Side-chain changes in a minibinder against dTDP-4-dehydrorhamnose 3,5-epimerase

How can a small protein grip a surface made mostly of loops, where nonpolar side chains lie among charges and exposed backbone? Covering the nonpolar groups is favorable, but any polar group that loses its water needs a new partner. That was the problem posed by this site on the bacterial enzyme dTDP-4-dehydrorhamnose 3,5-epimerase.

The target sequence was: MESNFKTSTSSIDDLLIIQRFSRDDSRGFFSKIFNFEDFEQLGLDFQVVQINQSLTKKKGSVRGLHFQFPPAAETKMVSCIRGEVFDVALDLRKGSKSFLGWHGEVLSEKNFKSLLIPKGFAHGFQTLTDDCEMLYLHTEKYSPELEGALNVNDPAIKIQWPLEISQISERDKQHPYITQEFKGVLV

The starting binder, 63 residues long, was: MFDYKYKTKVNEKGDYLIVFYYLNGEEISTFLISLRKMSLKKAKERAKRISKELKKWVIKKFQ

Predicted structure:
């Protein structure tokens, strides 16, 4: 049986790149974003409970870095369904050999890539085009009491954003920088 | 036997309440609660609520 999805590894353990495929005809294309059985056959336990969409209008805009603390830690699949983004996952897992390490991946409507981000990671992105639409599949509901965030310009993290930041929310701009006492989260 | 404890500390800059979670004397997780838009009193109350939820989950996970 042919798979509708392929996985690729990244430099960070458990952080996976999901390659999707399209079926084209004269009307356009059809592409699965997610299928539970297909993911199970790939060995992925990804039990979606929430799906969200965003539109970010201006090129160079940044959102993040966001996560939820245990026990509301989530696995998240992030896809760009319109436009192009530089998508970032930051490893916050206690004891990880890549703790505070990050991976950036270009996701676009054209490349059909998604990033499957495990529990214990923070997520953010920068738009590389105008009018980027992102689709988020989550394994956990929104839990404001357990919401965490880190600054996209944190000098301890040193994310290399491809563009100058053109727009960022006041909330995301004002996150304090991490402290030495932060040793990561239980997963 | 599980001995679960938590402690809090304001960081040196004063912009975070740090929450440390211990299981049997070992630090197993940290939380950061920003103090830029939340008073210390409210942050400590939030830390207590989070601690109760995490304790329940840890007991379930390791039993």
């Amino acid at each position: 049986m042919e798979s509708n999805f392929k996985t690729s590894t990244s430099s960070i353990d458990d952080l996976l790149i999901i390659q999707r495929f399209s079926r084209d005809d004269s009307r356009g294309f059809f592409s699965k974003i997610f299928n539970f059985e297909d993911f199970e056959q790939l060995g992925l336990d990804f039990q979606v409970v929430q799906i969200n969409q965003s539109l970010t209008k201006k090129k160079g805009s940044v959102r993040g870095l966001h996560f939820q603390f245990p026990p509301a830690a989530e696995t998240k699949m992030v896809s760009c369904i319109r436009g192009e983004v530089f998508d970032v996952a930051l490893d916050l897992r206690k004891g990880s050999k890549s703790f505070l390490g990050w991976h950036g991946e270009v996701l676009s409507e054209k490349n059909f890539k998604s990033l499957l981000i495990p529990k214990g990671f923070a997520h953010g992105f920068q738009t590389l085009t105008d009018d980027c639409e992102m689709l988020y599949l989550h394994t956990e509901k929104y839990s404001p009491e357990l919401e965490g965030a880190l600054n996209v310009n944190d000098p301890a993290i040193k994310i290399q954003w491809p563009l100058e930041i053109s727009q960022i929310s006041e909330r995301d701009k004002q996150h304090p920088y991490i402290t030495q006492e932060f040793k990561g989260v239980l997963v | 036997m599980f001995d679960y404890k938590y402690k809090t500390k304001v960081n040196e800059k004063g912009d975070y309440l740090i929450v440390f979670y211990y299981l049997n004397g070992e630090e197993i997780s940290t939380f950061l609660i920003s103090l830029r838009k939340m008073s210390l009193k409210k942050a400590k109350e939030r830390a207590k609520r989070i601690s109760k939820e995490l304790k329940k989950w840890v007991i379930k996970k390791f039993q």

All structures and outcomes here were computed from predicted interfaces, and none was measured. The binder met the target with three strands, their loops and a helix, and each candidate made one mutation in the best design so far. Every residue named below with a number up to 63 is the binder's, and the higher numbers are the target's.

The first candidate, Phe31Val in the third strand, ranked far worse than the start. The phenylalanine had rested against the target's Phe69, Pro70 and Leu146, whereas valine reached only Phe69. Lost nonpolar contact may have contributed, although distant contacts from the binder's Asn11, Asp15 and Tyr16 also disappeared, so the ring itself was not shown to be essential.

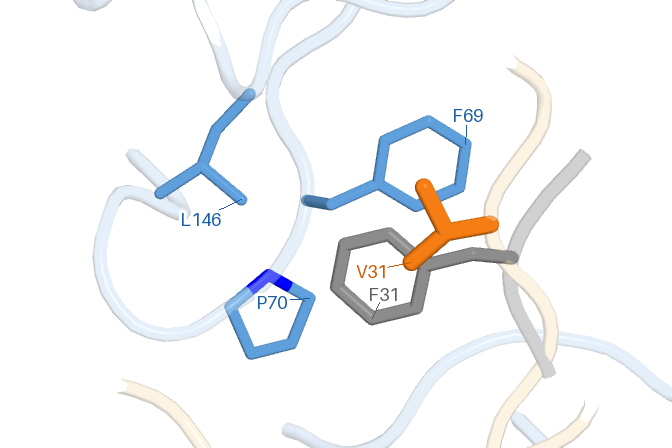
Phe31Val is shown with the old side chain in gray, the new one in orange, and the target's Phe69, Pro70 and Leu146 in blue. These views use one predicted model apiece and draw its polar contacts as dashes; a bond that most other predictions lack is treated as absent in the text.

Leu32Asn, one position along, gave a far lower predicted affinity. Leucine had lain against the target's Phe182, and with asparagine the binder could not be placed reliably. An amide is costly to bury without hydrogen-bond partners, which probably made it a poor neighbor for that ring.

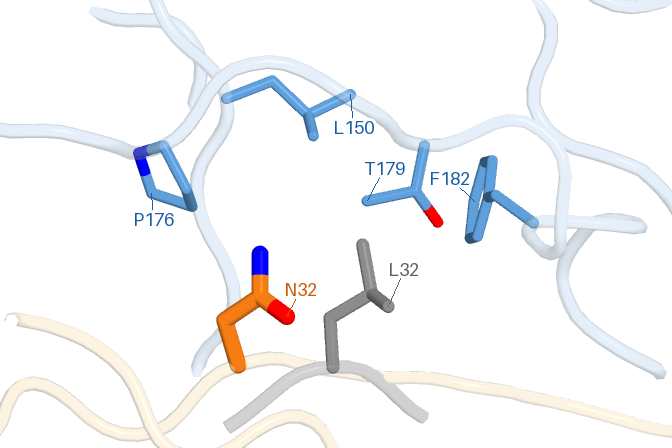
Leu32Asn is shown with the target's Leu150, Pro176, Thr179 and Phe182.

With Phe20Thr, in the second strand, the design was far less likely to bind, by the model. The ring had leaned on the target's Glu181, while threonine found no lasting contact. Even a charged side chain offers methylene groups to pack against, and threonine was presumably too short to reach them.

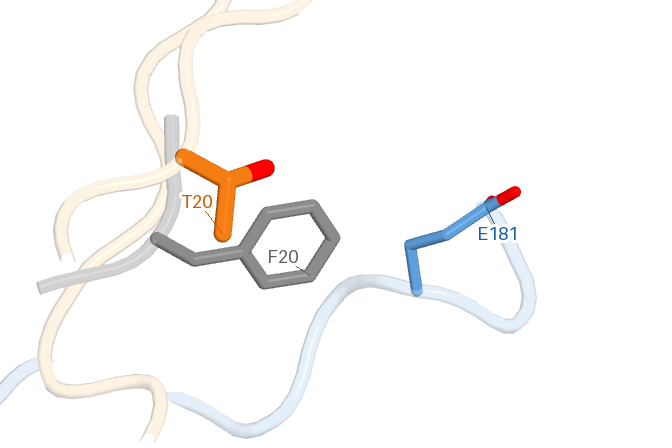
Phe20Thr is shown beside the target's Glu181.

Ile28Lys, in the third strand, ranked far worse. Both side chains only grazed the target's Lys94 and Leu186, but the binder's Thr30 lost a hydrogen bond to the Gly184 backbone, and Phe31 lost touch with Pro70. Replacing a good strand former with a positive charge near Lys94 may have unsettled the strand.

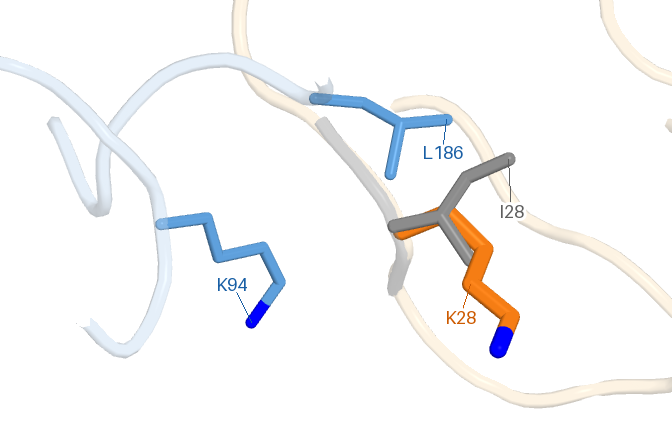
Ile28Lys is shown with the target's Lys94 and Leu186.

The loop mutation Asp15Asn lowered predicted affinity sharply. Aspartate had touched the target's Pro176, whereas asparagine held no consistent contact, and the binder's Ser34 also came away from that proline. The two side chains are nearly the same size, so the charge may have helped shape the loop, though the contacts did not establish this.

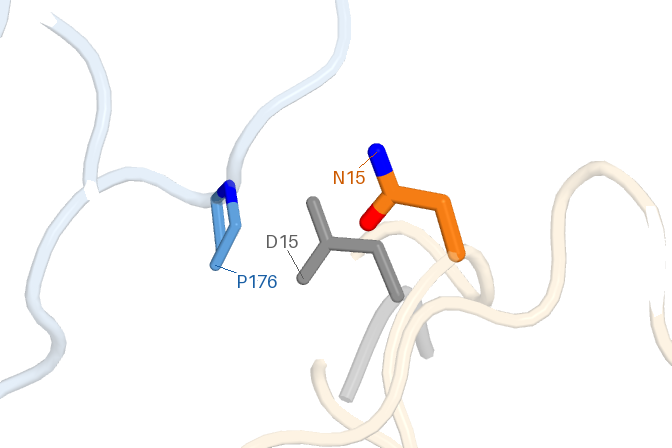
Asp15Asn is shown beside the target's Pro176.

Glu27Phe, in the third strand, ranked far below the start. Glutamate had formed a salt bridge with the target's Lys94. Phenylalanine lay against Lys94 and Lys183 and made a backbone hydrogen bond to Lys94, but these contacts apparently could not replace charge pairing in such positive surroundings.

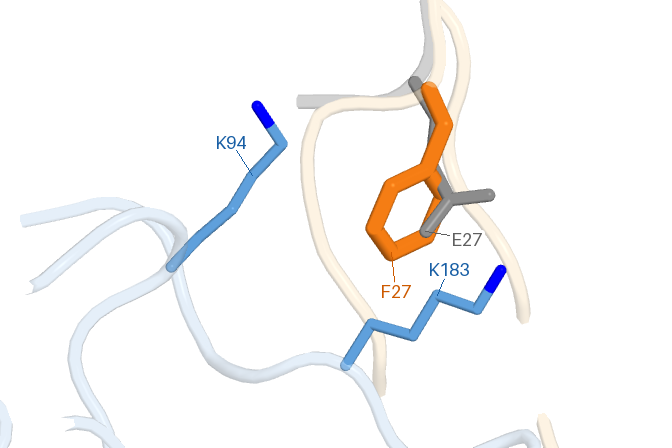
Glu27Phe is shown with the target's Lys94 and Lys183.

Ser29Lys, in the same strand, made binding far less likely, by the model. Serine had fitted against the target's Val185 and Leu186 and hydrogen bonded to the Leu186 backbone. With lysine, no trustworthy arrangement of the complex emerged. A long, charged side chain probably had no room where the chains ran so close.

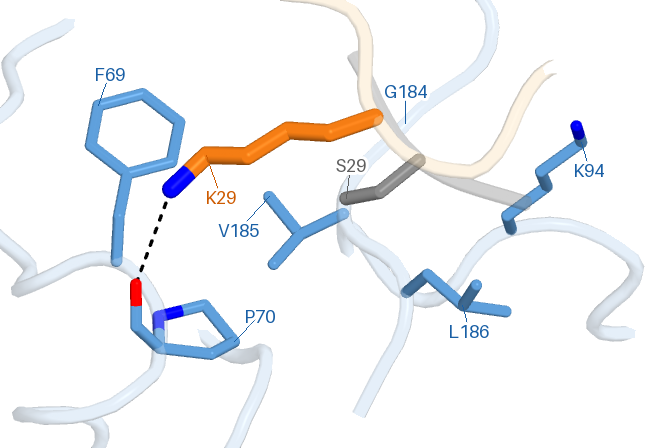
Ser29Lys is shown with the target's Phe69, Pro70, Lys94, Gly184, Val185 and Leu186.

Arg36Lys, in the loop after that strand, ranked better and became the best design so far. Arginine had hydrogen bonded to the backbone of the target's Gln174 and rested on Pro176. Lysine kept the bond and settled against Gln174 itself. Elsewhere, the binder's Tyr21 met Phe69 and Ile28 met Leu186, while some other contacts lapsed. The slimmer side chain may have allowed a better seating with the same charge.

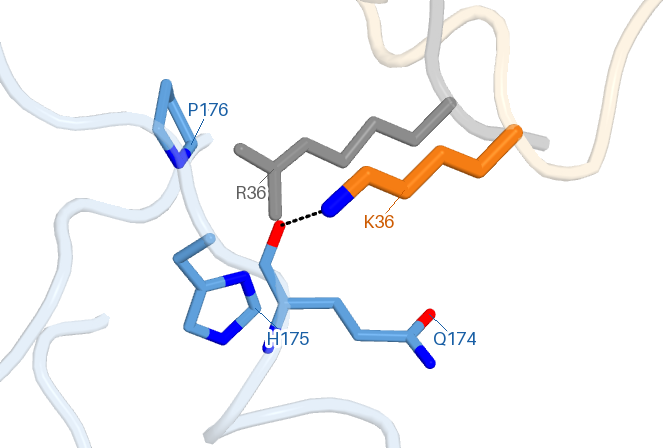
Arg36Lys is shown with the target's Gln174, His175 and Pro176.

With Lys36 carried forward, Tyr21Phe in the second strand had a far lower predicted affinity. Tyrosine had touched the target's Phe69, but phenylalanine made no stable contact, and the binder's Ser29 lost Phe69 too. Only a hydroxyl had been removed, which suggested that it supplied reach or helped position the ring.

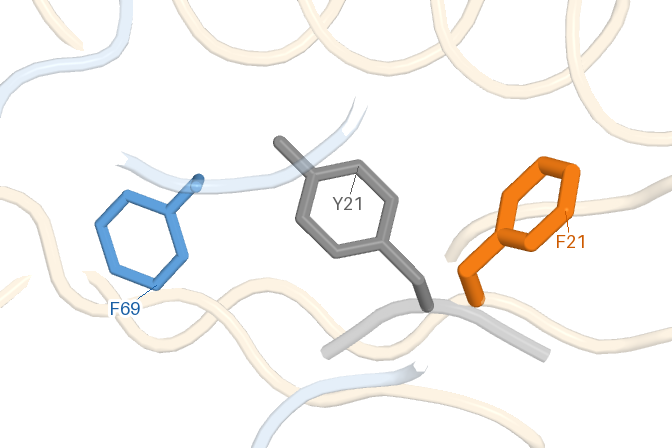
Tyr21Phe is shown beside the target's Phe69.

The loop mutation Lys37Leu ranked far worse than the best design so far. Lysine had only brushed the target's Arg171 and Gln174, and leucine made fuller contact with both. However, the binder's Ile28 and Lys61 came off Leu186, and Arg46 stopped packing against Glu145. The local gain may have been outweighed by those distant losses.

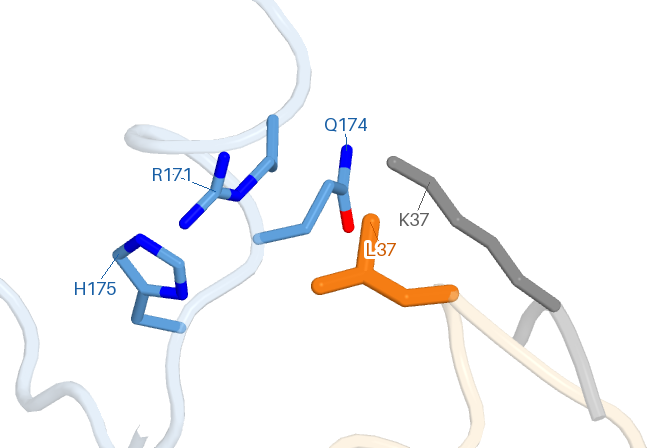
Lys37Leu is shown with the target's Arg171, Gln174 and His175.

In the helix, Arg46Tyr lowered predicted affinity. Arginine had hydrogen bonded to the target backbone at Pro144, Glu145 and Glu147. Tyrosine still lay against Glu145, but bonded to the backbone at Glu145 and Leu146. A single hydroxyl probably served this stretch less well than a guanidinium group, which can donate in several directions.

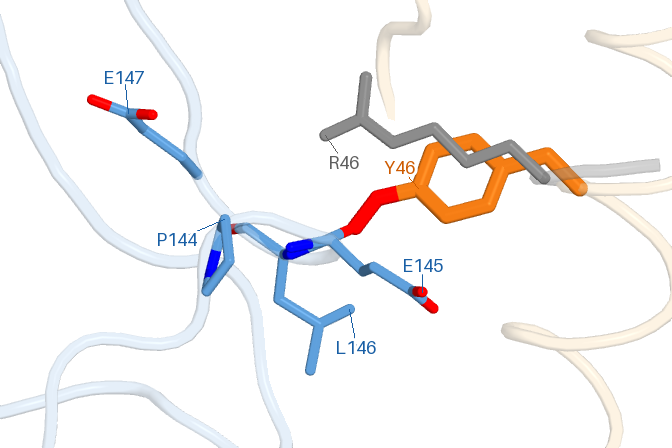
Arg46Tyr is shown with the target's Pro144, Glu145, Leu146 and Glu147.

Ile50Val, a turn along the helix, ranked about the same and was not kept. Valine reached the target's Phe69 and Leu146 just as isoleucine had, so the extra carbon seemed to matter little.

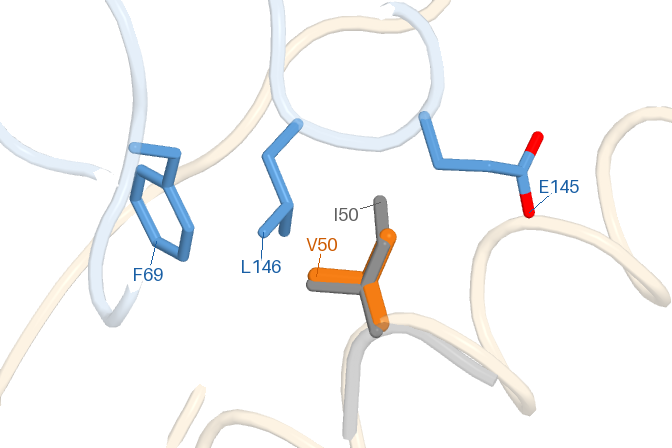
Ile50Val is shown with the target's Phe69, Glu145 and Leu146.

Tyr16Thr, in the second strand, raised predicted affinity and joined Lys36 in the best design so far. Tyrosine had rested on the target's Pro176, which threonine scarcely reached. Meanwhile, the binder's Ile18 gained contact with Thr179, and Ser34 gained a hydrogen bond to the Gln174 backbone. A smaller residue well suited to a strand may have let its neighbors approach the target.

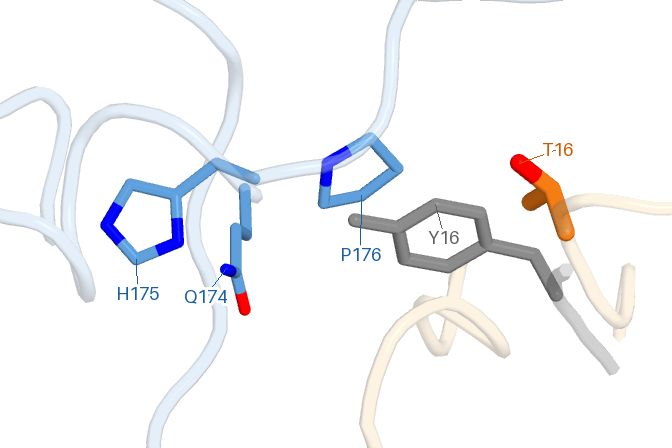
Tyr16Thr is shown with the target's Gln174, His175 and Pro176.

Lys37Leu, now in the presence of Thr16, left the ranking about unchanged and was not kept. Here lysine already lay against the target's Gln174, and leucine added Arg171 without disturbing other contacts. The contrast with its earlier large penalty suggested that the cost depended on how the rest of the binder sat.

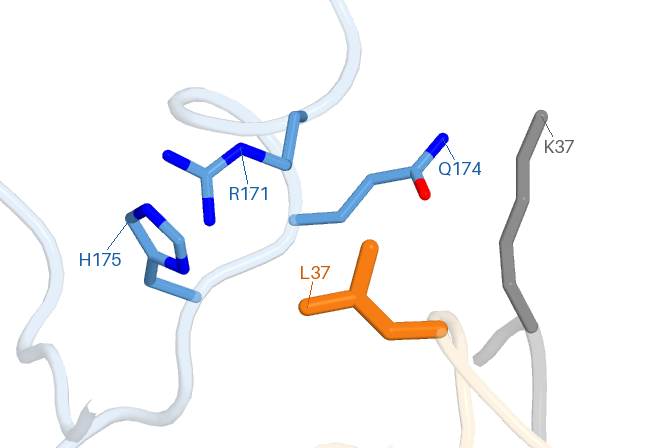
Lys37Leu is shown near the target's Arg171, Gln174 and His175.

With Phe31Ala, in the third strand, the design was about as likely to bind, by the model, and phenylalanine stayed. The ring had touched the target's Phe67, Phe69, Glu147 and Gly148, while alanine kept only Phe69, and the binder's Glu53 picked up Leu146. The contacts did not explain why alanine was tolerated when valine had cost so much. The intervening mutations or valine's branched shape could have been responsible.

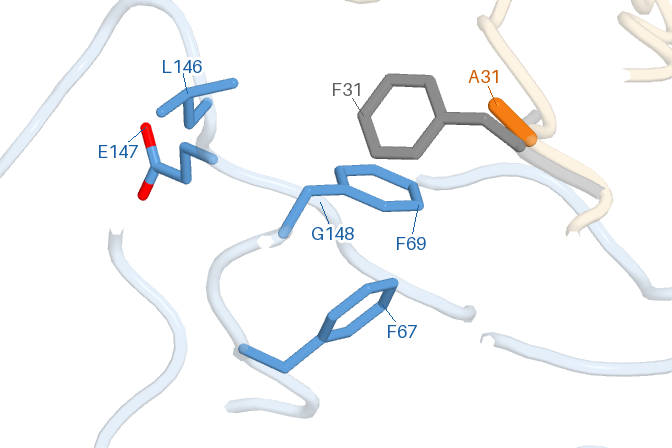
Phe31Ala is shown with the target's Phe67, Phe69, Leu146, Glu147 and Gly148.

Leu54Phe, in the helix, ranked better and was carried forward with Thr16 and Lys36. Leucine had contacted the target's Phe69 and Pro70, and phenylalanine held both while extending to Leu186. Among other shifts, the binder's Thr30 regained a hydrogen bond to the Gly184 backbone and Arg46 formed a salt bridge with Glu145. The larger ring probably filled the nonpolar space between the target's loops more completely.

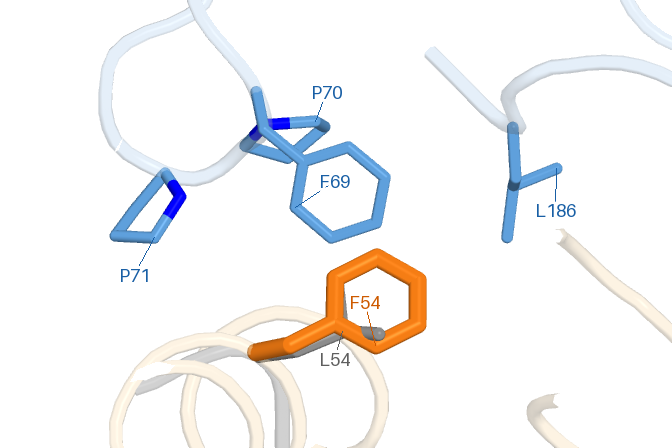
Leu54Phe is shown with the target's Phe69, Pro70, Pro71 and Leu186.

Next door in the helix, Glu53Tyr left predicted affinity about level and was not adopted. Both side chains touched the target's Pro71, and the ring found no additional partner.

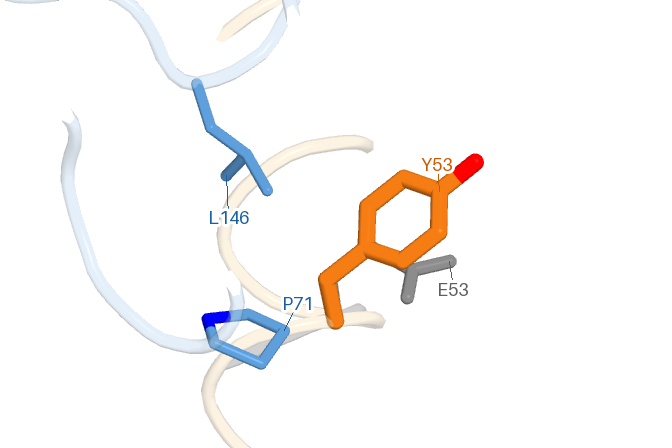
Glu53Tyr is shown with the target's Pro71 and Leu146.

Glu53Gln also ranked about the same, so glutamate remained. Glutamine preserved the contact with the target's Pro71, which suggested that this position depended little on charge or exact shape.

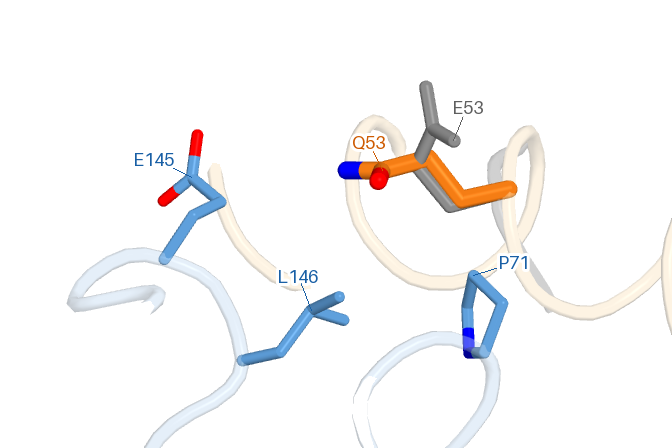
Glu53Gln is shown with the target's Pro71, Glu145 and Leu146.

The best design overall was Tyr16Thr/Arg36Lys/Leu54Phe, which ranked far better than the start and had a confidently predicted interface. Its sequence was: MFDYKYKTKVNEKGDTLIVFYYLNGEEISTFLISLKKMSLKKAKERAKRISKEFKKWVIKKFQ

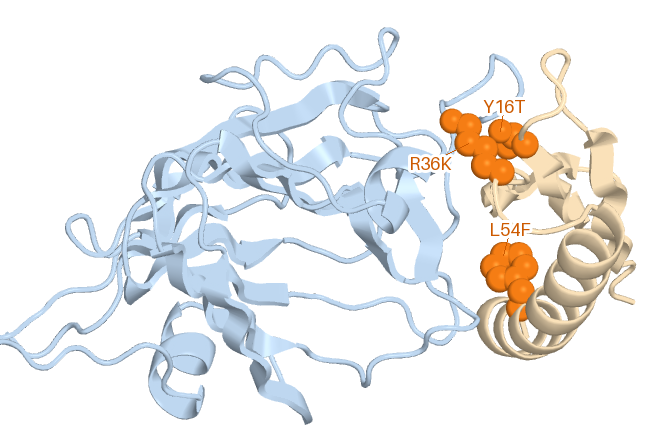
The whole final complex is shown with the target in pale blue, the binder in pale orange, and the side chains from Tyr16Thr/Arg36Lys/Leu54Phe as orange spheres.

So what did this target want from a binder? The predictions favored nonpolar cover for the target's Phe69, Pro70, Leu146 and Leu186, supplied by phenylalanine at binder position 54, isoleucine or valine at 50, and Trp57, which was never varied. They also favored a strand running close to the target's tail, with a small serine at 29 and Thr30 bonding to its backbone, and a nonpolar leucine at 32 against Phe182. Around these, they preferred phenylalanine at 20 against Glu181, tyrosine at 21 against Phe69, and arginine at 46 for Glu145 and the nearby backbone. Near the target's Gln174 and Pro176, less bulky residues ranked better, namely threonine at 16 and lysine at 36.

The predictions argued against lysine at 28 or 29, a polar amide at 32, a short side chain at 20, and the tested replacements of the acids at 15 and 27. Position 53 was permissive, while 31 and 37 called for caution, since each tolerated a mutation in one setting and suffered heavily in another. Above all, the favored mutations came with gains at other positions, and extra contact at the mutated residue alone was no assurance of higher predicted affinity.